The target is macrophage migration inhibitory factor from Branchiostoma.

Target sequence: MPSFVLKTNLARSAIPKDFVTETSKLIADILGKPEGYVCVCVEAELLMSYGGTDAPCCIVNLLSIGKLGLEENKSHTAAICEHVKKHLNIPGDRLYVNFHDMARQDVGRDGTTFAR

Starting antibody Fv, with heavy (HC) and light (LC) chains each numbered sequentially: VH: QVQLVESGGGVVRPGRSLRLSCAASGFTISDYRMNWVRQAPGKGLEWVAYIGSYVQQQYYRDSVKGRFTISRDDSKNTLYLQMNSLRTEDTAVYYCARKGESDDFLVLSVIGFPVWGLGTTVTVSS VL: DIVMTQSPLSLSVTPGEPASISCRSSQSLLESDGDIALDWYLQKPGHSPQLLIYLASNRFSGVPDRFSGSGSGTEYTLKISRVEAEDVGVYYCMQHKERPYTFGQGTKLEIK

A model of the two together, with the target as the first chain:
């Protein structure tokens, strides 16, 4: 954990080959967490609209055990919007970032949870 | 032996530039988030800037945004602070500091600054 | 920004006697993972700061057990059970829950 899921109506060919790996590094840096725990998923070619149009858009879900909050999420949103604009050419006003702050007991990995 | 040594401080007039360096030894800087912290004469500690280890994501205190740039050269095991448009209120001892991380596989236990440099003095005066 | 307020700003202690330093935050420093994002540092005269206590209550490696930290919510305390001459300096609390990371004003500890 963290987990980053991006849903978009962009064609698969519009997703740079290195987008997943570059996003993984960004998420590790902005949350201050080891990259080895970051999982990134991109779902392309979805039926989507934003503001009543089907121009390029995306929904981002960022799940993290901690390091999410009022001021932190403003900073995270700025970094994610810059990253998405740079690599996918989707402007920040055509995306949402949904933040999900997870308790350790609600995240499983390797046959157990992060609870201790 | 883990050590951080700053250099590049000096006396300059307002509006000028300086570049600070922080040489790391005893560890590989590329594995760590790095920071600058400053201390004005007779005053307390003030965080200045942060740089990530992977894509080098950068954060700054508001009073230095647009004027200061934190960077790193992992091949030289060195952290930098480029300080442009210096003001008298930037006068301070500047420390580099290594951000701490949790041990092993726990992603959430974050420690503040377990390692500090020796400091380098920047004086901005007319 | 999270404001950190220390008290007292100065104290003078007879060697061998206890000392207590308080730190108050403008909002809770509790992270969702149960960690409290608060550290204590000592800056001895002429030296750089050194970490004493991390995550409110954990002694950093090499720190004597006469130092202890406690607190929750917005109130935190550093205690020294028996002050020694080497403990002279300025003590800072710092929050790292959110950027900008912020320090208290410092508490100067002197020996009587």
């Amino acid at each position: 954990m963290p987990s980053f899921v991006l849903k978009t109506n962009l064609a698969r060919s519009a997703i740079p080959k290195d987008f997943v790996t570059e996003t993984s590094k960004l998420i590790a840096d902005i949350l201050g967490k080891p990259e080895g725990y970051v999982c990134v998923c991109v779902e392309a070619e979805l039926l989507m609209s934003y503001g009543g149009t089907d121009a390029p858009c995306c929904i981002v879900n960022l799940l993290s055990i901690g390091k999410l909050g009022l001021e932190e999420n403003k900073s995270h949103t700025a970094a994610i919007c810059e990253h998405v604009k740079k690599h996918l050419n989707i402007p920040g006003d055509r995306l949402y970032v949904n933040f999900h702050d997870m308790a350790r007991q609600d995240v499983g990995r390797d046959g157990t949870t992060f609870a201790r | 032996q883990v050590q951080l040594v700053e250099s590049g401080g000096g006396v300059v007039r307002p509006g000028r530039s300086l570049r600070l360096s922080c040489a790391a030894s005893g560890f590989t800087i590329s594995d760590y988030r790095m920071n600058w912290v400053r201390q004005a004469p007779g005053k307390g500690l003030e965080w200045v800037a942060y740089i990530g280890s992977y894509v080098q994501q950068q954060y700054y205190r508001d009073s230095v945004k647009g004027r200061f740039t934190i960077s790193r050269d992992d091949s030289k095991n060195t952290l930098y602070l480029q300080m442009n448009s210096l003001r008298t209120e930037d006068t301070a001892v500047y420390y580099c500091a290594r951000k701490g991380e949790s041990d092993d596989f726990l992603v959430l236990s974050v420690i503040g600054f377990p390692v500090w440099g020796l400091g380098t003095t920047v004086t901005v005066s007319s | 920004d999270i404001v950190m307020t220390q008290s007292p700003l100065s104290l003078s202690v007879t060697p061998g006697e206890p000392a207590s330093i308080s730190c108050r935050s403008s909002q809770s420093l509790l992270e969702s993972d149960g960690d409290i994002a608060l550290d204590w540092y000592l800056q001895k005269p002429g030296h750089s700061p050194q970490l004493l206590i991390y995550l409110a209550s954990n002694r950093f490696s090499g720190v004597p057990d006469r130092f202890s930290g406690s607190g929750s919510g917005t109130e935190y305390t550093l205690k020294i059970s028996r002050v020694e001459a080497e403990d002279v300096g300025v003590y800072y609390c710092m929050q790292h829950k959110e950027r900008p990371y912020t320090f208290g004003q410092g508490t100067k500890l002197e020996i009587k």

All structures and binding outcomes here are computational estimates, and none has been measured.

The first step, HC p.Tyr54Asp + HC p.Ser109Asp, ranks worse than the starting design, which remains the current lead. HC Tyr54, in CDR-H2, lies against target Lys25, Ala28, Asp29 and Glu35, while HC Ser109, in CDR-H3, only grazes target Arg104. The variant cannot be placed reliably. Trading a ring for a carboxylate near two acidic residues is a plausible cost, although the two replacements are not separated.

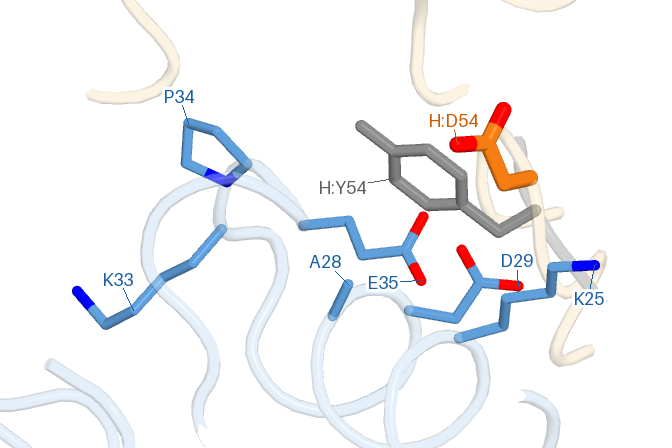
HC p.Tyr54Asp overlaid on the earlier pose near target Lys25, Asp29 and Glu35, with the old side chain gray, the new one orange and target residues blue. The close-ups each come from a single predicted structure, whose polar contacts are dashed; the text counts only contacts that most of the models share.

With HC p.Ser30Thr + HC p.Leu106Phe + LC p.Arg99Phe, predicted affinity is far higher, and this variant becomes the current lead. In CDR-H3, HC Leu106 has no lasting contact, whereas phenylalanine rests on target Phe114, Ala115 and Arg116 and hydrogen-bonds through its backbone to Arg104. LC position 99 gives up its bonds to target Ile30 and Glu72, and HC position 30 stays unengaged. The pose also shifts, bringing HC Arg33 into a salt bridge with target Asp29. The new aromatic packing is an attractive explanation, but no single replacement can take the credit.

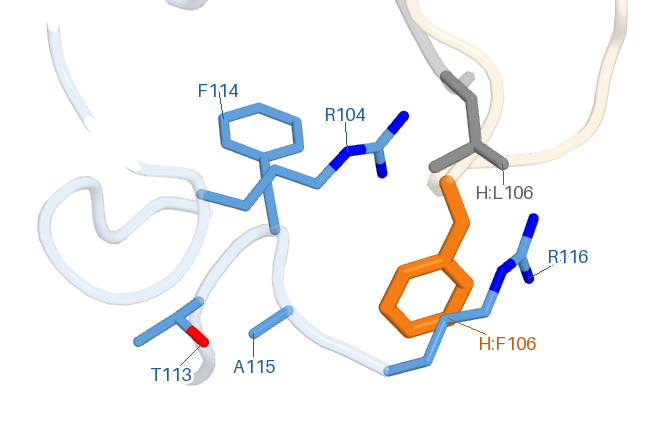
HC p.Leu106Phe with target Arg104, Phe114, Ala115 and Arg116.

LC p.Asp35Lys ranks far worse and is dropped. This CDR-L1 aspartate forms a salt bridge with target Arg104, and the lysine variant has no dependable pose. The reversal probably turns attraction into repulsion.

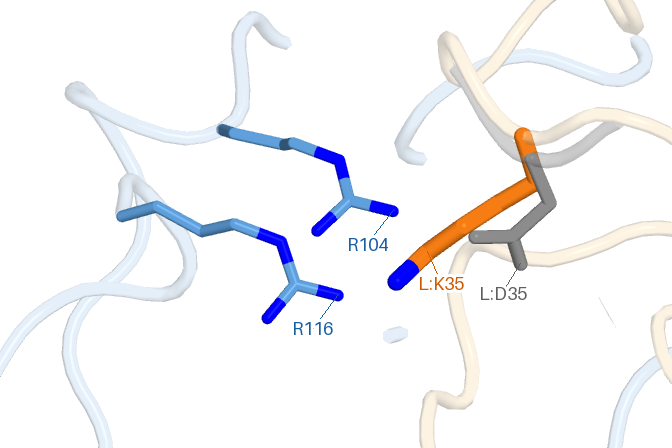
LC p.Asp35Lys overlaid on the earlier pose beside target Arg104 and Arg116.

HC p.Phe105Trp leaves predicted affinity about the same, so phenylalanine stays. Both residues hydrogen-bond through the CDR-H3 backbone to target Tyr37 and touch Arg109 and Phe114. The larger indole adds packing against target Tyr37 but loses Thr112 and Thr113, apparently an even exchange.

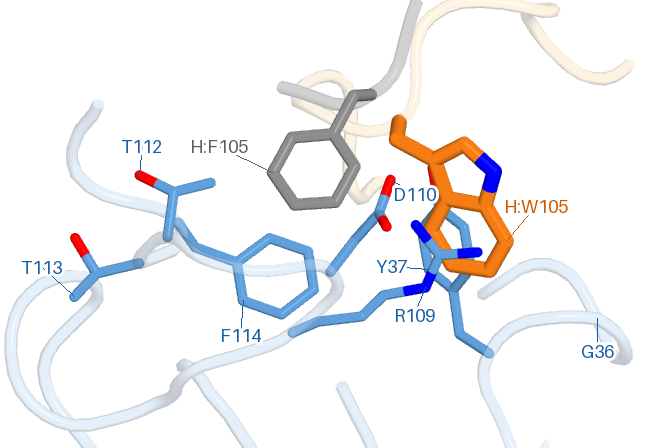
HC p.Phe105Trp among target Tyr37, Arg109, Thr112, Thr113 and Phe114.

The next step, HC p.Gly52Ser, is superior by the score and joins the current lead. Glycine at this CDR-H2 position scarcely reaches target Asp29, while serine hydrogen-bonds to it. A small hydroxyl suits a nearby carboxylate, and the bond seems to outweigh the loss of packing between LC Ser32 and target Gly66.

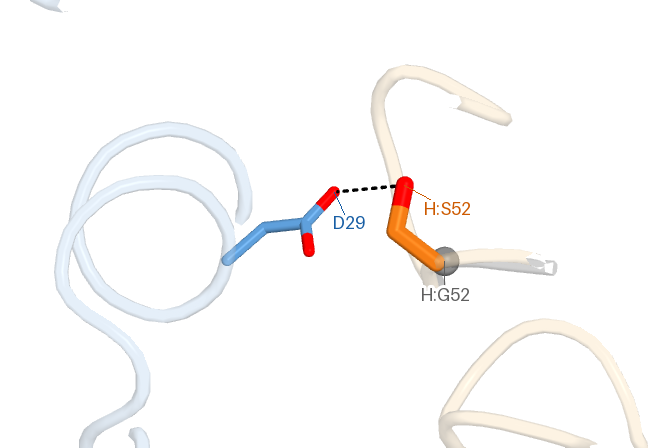
HC p.Gly52Ser next to target Asp29.

Predicted affinity is lower with HC p.Tyr54His, and tyrosine is retained. In the current lead it hydrogen-bonds to target Glu22 and lies against Glu22, Lys25, Leu26, Asp29 and His83. Histidine preserves that bond, but its packing shrinks to target Lys25 and Leu26, and HC Ser52 loses its bond to target Asp29. The smaller ring appears to cover this helical surface less well.

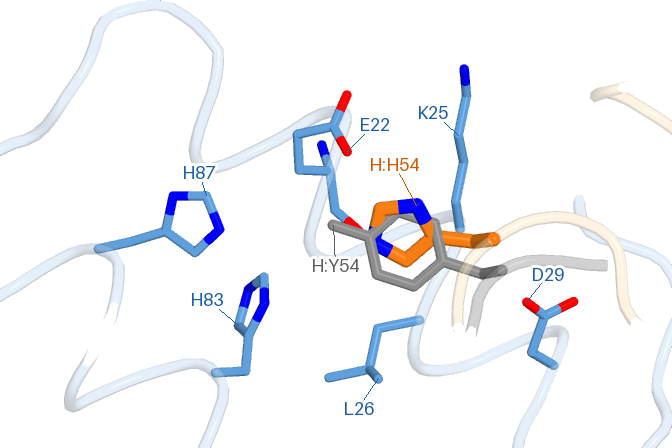
HC p.Tyr54His with target Glu22, Lys25, Leu26, Asp29 and His83.

HC p.Phe105Gln + HC p.Leu108Gln ranks worse and is set aside. HC Gln105 hydrogen-bonds to target Arg109 but loses the backbone bond to Tyr37 and the packing against Thr112 and Thr113. HC Leu108, also in CDR-H3, sits among target Tyr37, Ile65, Arg104 and Phe114; glutamine keeps only Ile65 and Phe114 while adding a bond to Lys33. The new polar contacts do not seem to repay what is lost.

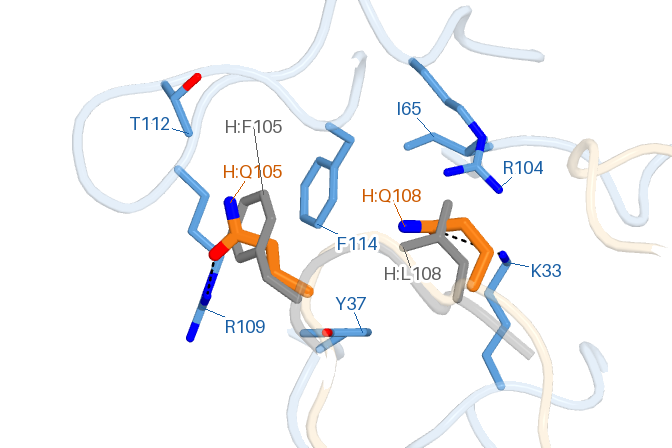
HC p.Phe105Gln + HC p.Leu108Gln with target Lys33, Tyr37, Ile65, Arg109 and Phe114.

HC p.Leu108Glu is inferior by the score, leaving leucine in place. Glutamate gains a salt bridge with target Lys33 and a hydrogen bond to the Met1 backbone, but no longer touches Ile65 or Arg104, and several other contacts rearrange. Stripping water from a charge in this partly nonpolar site may cost more than the salt bridge returns.

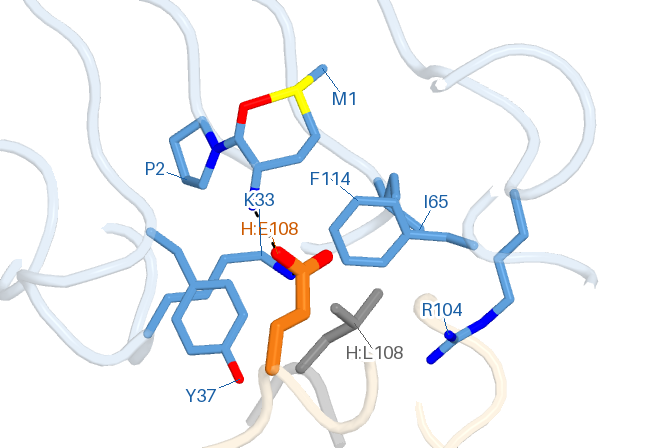
HC p.Leu108Glu among target Met1, Lys33, Tyr37, Ile65, Arg104 and Phe114.

For LC p.Asp33Arg, predicted affinity is far lower, and the current lead stands. The CDR-L1 aspartate pairs with target Lys33, touches Ile65 and Lys67, and bonds through its backbone to Arg104. No trustworthy pose emerges with arginine, whose length and positive charge probably conflict with these basic surroundings.

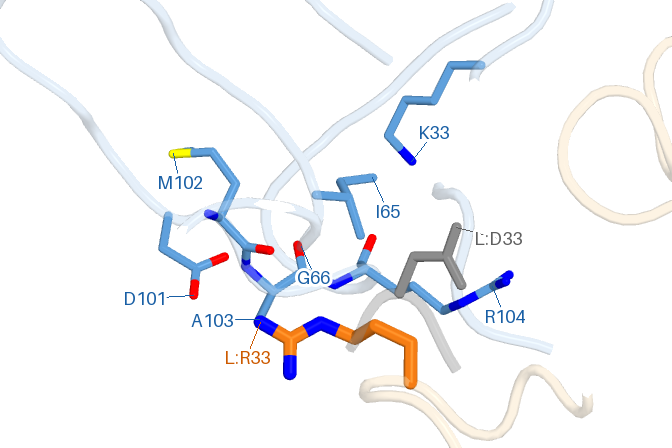
LC p.Asp33Arg overlaid on the earlier pose near target Lys33, Ile65 and Arg104.

HC p.Val55Leu + HC p.Gln56Gly ranks better, and both CDR-H2 replacements are carried forward. Leucine keeps valine's backbone bond to target Asp29 and adds packing against Leu26 and Asp29. HC position 56 only brushes target Asp29 either way, while HC Ser53 loses its hydrogen bonds to that residue. The longer nonpolar side chain may explain the gain, though glycine could also help by easing the loop's turn.

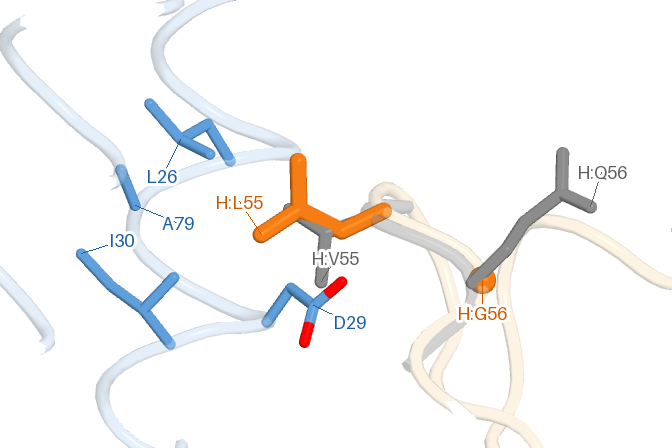
HC p.Val55Leu + HC p.Gln56Gly with target Leu26, Asp29, Ile30 and Ala79.

HC p.Tyr54Lys is far inferior by the score and is not kept. Lysine might seem a good partner for target Glu22 and Asp29, both of which tyrosine contacts, yet the variant yields no reliable pose. A flexible charged chain presumably cannot stand in for the broad face of the ring.

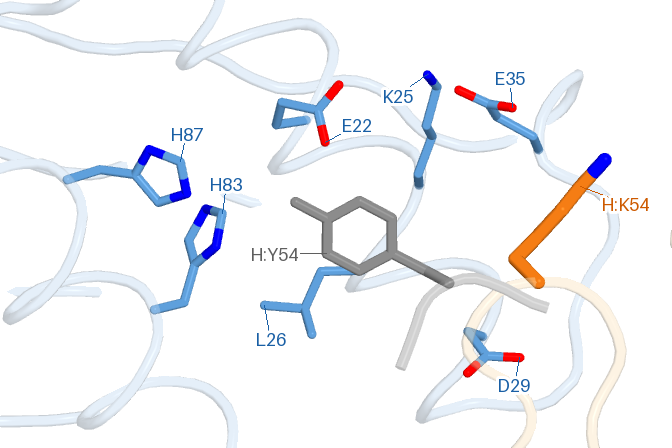
HC p.Tyr54Lys with target Glu22, Lys25, Leu26, Asp29 and His83.

The step HC p.Arg33Val + HC p.Ser53His + HC p.Glu101Ala lowers predicted affinity, so the current lead is unchanged. HC Arg33, in CDR-H1, hydrogen-bonds to the backbone of target Ala28 and Asp29 and touches Gly32; valine does none of this. HC His53 adds packing against target Lys25 and Asp29, and HC Ala101 maintains the contact with target Pro34. Losing arginine's reach is the likeliest cause, though it is not tested alone.

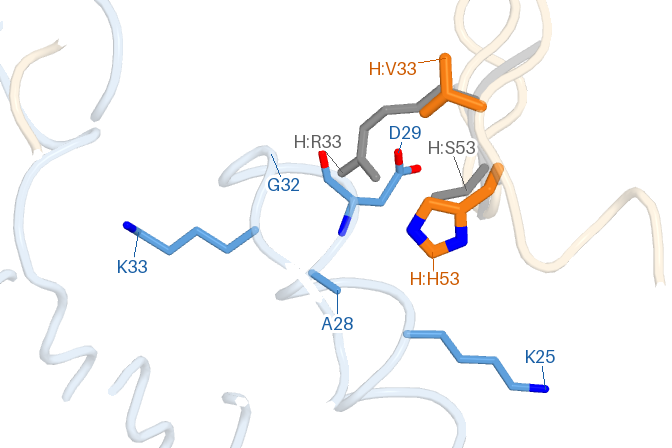
HC p.Arg33Val + HC p.Ser53His with target Lys25, Ala28, Asp29 and Gly32.

HC p.Thr30Ser ranks about level with the current lead, which keeps threonine. Neither residue at this CDR-H1 position contacts the target consistently. This suggests that the large gain in the second step owes more to one or both of the other replacements.

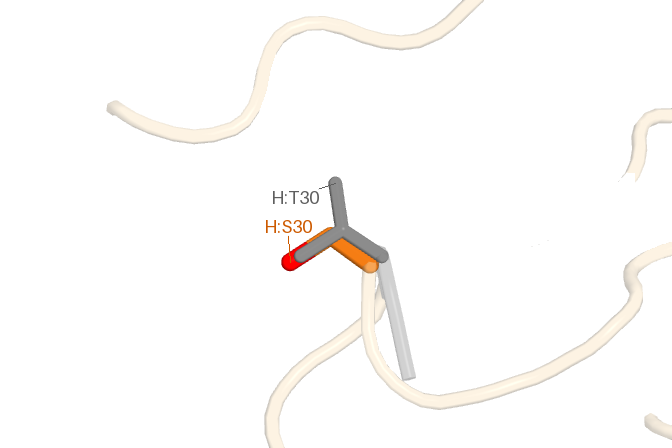
HC p.Thr30Ser, with no target residue near enough to be drawn.

With HC p.Leu108Val, predicted affinity is essentially unchanged, and leucine remains. Valine still meets target Arg104 and Phe114 but falls short of Tyr37 and Ile65. Set beside the glutamate result, this suggests that nonpolar character matters more here than length.

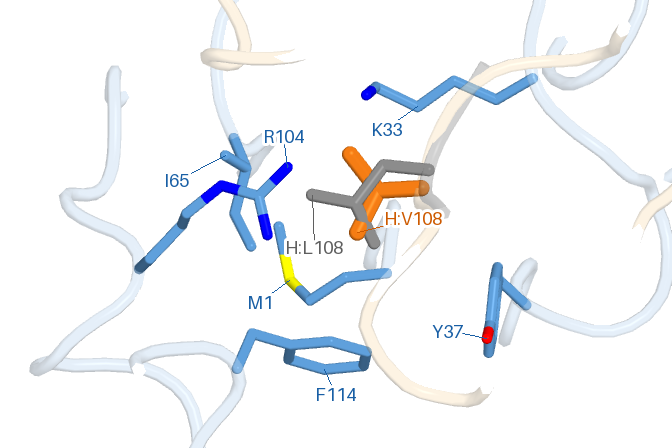
HC p.Leu108Val among target Tyr37, Ile65, Arg104 and Phe114.

HC p.Asp104Glu + LC p.Ser32Asn + LC p.Asp35Trp ranks far worse and is discarded. In the current lead, HC Asp104 pairs with target Arg116, LC Ser32 touches target Gly66 and bonds to the Lys67 backbone, and LC Asp35 pairs with target Arg104. The variant's pose is too uncertain to interpret. Removing the LC Asp35 charge would fit the earlier lysine result, but any of the three replacements may contribute.

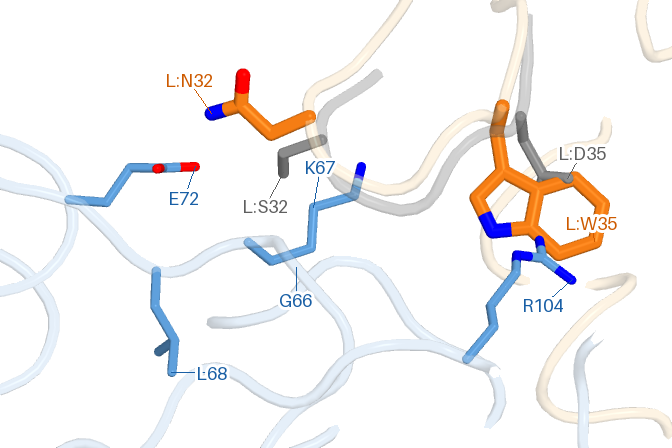
LC p.Ser32Asn + LC p.Asp35Trp overlaid on the earlier pose near target Gly66, Lys67 and Arg104.

HC p.Tyr54Asp + HC p.Asp104Trp + LC p.Ser32Gly gives far lower predicted affinity and is not adopted. It removes the ring lying on the target helix, the charge paired with target Arg116 and the serine beside target Gly66 and Lys67. No credible pose results. The decline agrees with every other variant at HC position 54, although that replacement's share is unknown.

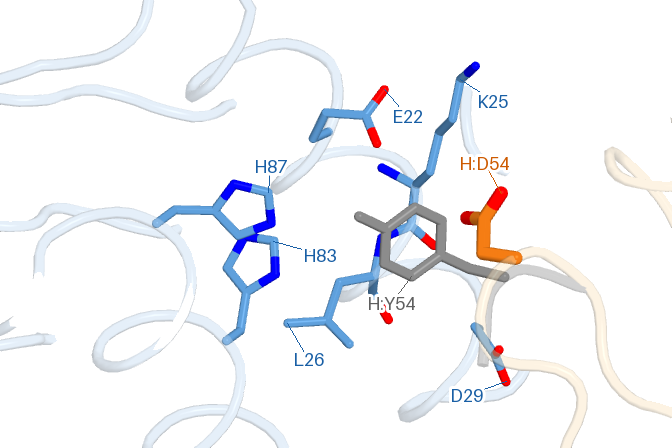
HC p.Tyr54Asp overlaid on the earlier pose near target Glu22, Lys25, Leu26 and Asp29.

HC p.Phe105Pro is about equal by the score, and the current lead keeps phenylalanine. Proline gives up the packing against target Arg109, Thr112 and Phe114 but retains the backbone bond to Tyr37, and HC Val107 gains a backbone bond to the same residue. Since tryptophan also preserves the bond and the lower-ranked glutamine variant lacks it, the main chain may matter more here than the ring.

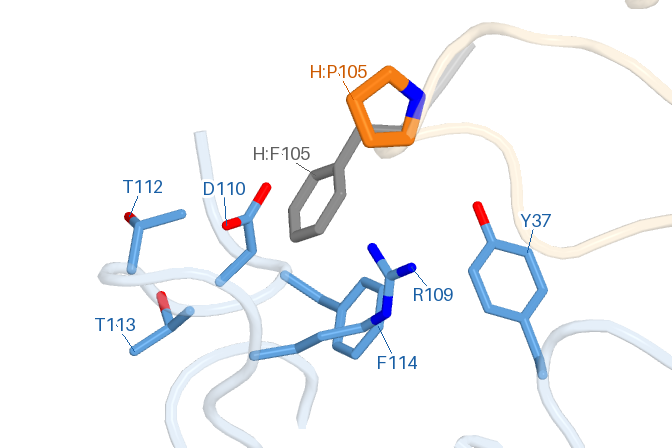
HC p.Phe105Pro with target Tyr37, Arg109, Thr112 and Phe114.

The best design overall carries HC p.Ser30Thr + HC p.Gly52Ser + HC p.Val55Leu + HC p.Gln56Gly + HC p.Leu106Phe + LC p.Arg99Phe. It ranks far better than the start, and its interface is predicted with confidence.

Its sequence: VH: QVQLVESGGGVVRPGRSLRLSCAASGFTITDYRMNWVRQAPGKGLEWVAYISSYLGQQYYRDSVKGRFTISRDDSKNTLYLQMNSLRTEDTAVYYCARKGESDDFFVLSVIGFPVWGLGTTVTVSS VL: DIVMTQSPLSLSVTPGEPASISCRSSQSLLESDGDIALDWYLQKPGHSPQLLIYLASNRFSGVPDRFSGSGSGTEYTLKISRVEAEDVGVYYCMQHKEFPYTFGQGTKLEIK

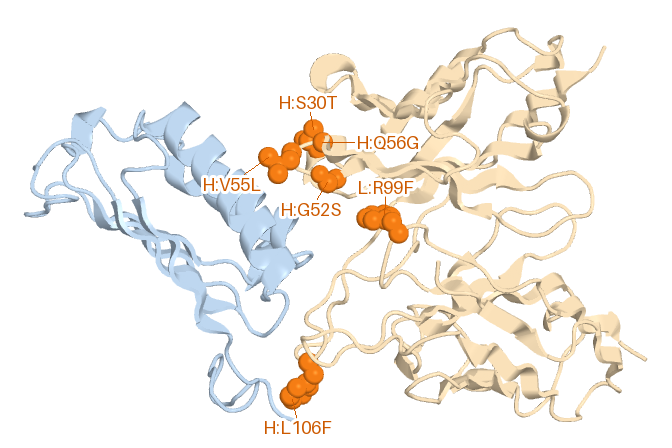
The whole final complex, with the target pale blue, the binder pale orange and side chains that differ from the start as orange spheres.

Along the target helix bearing Glu22 to Asp29, the predictions favor tyrosine at HC 54 and a small hydrogen-bond donor, serine, at HC 52. Combined replacements also support leucine at HC 55 with glycine at HC 56, and arginine at HC 33 to reach the target backbone. Around target Phe114, they favor an aliphatic residue at HC 108 and probably phenylalanine at HC 106, whose effect is not separated from that of LC Phe99. HC 105 tolerates quite different side chains when its backbone bond to target Tyr37 survives.

The target's Lys33 and Arg104 are best met by aspartates at LC 33 and LC 35, and its Arg116, less certainly, by aspartate at HC 104. The predictions disfavor positive charges at those LC positions, histidine or a charged residue at HC 54, and polar replacements at HC 108, even when these bring a new hydrogen bond or salt bridge.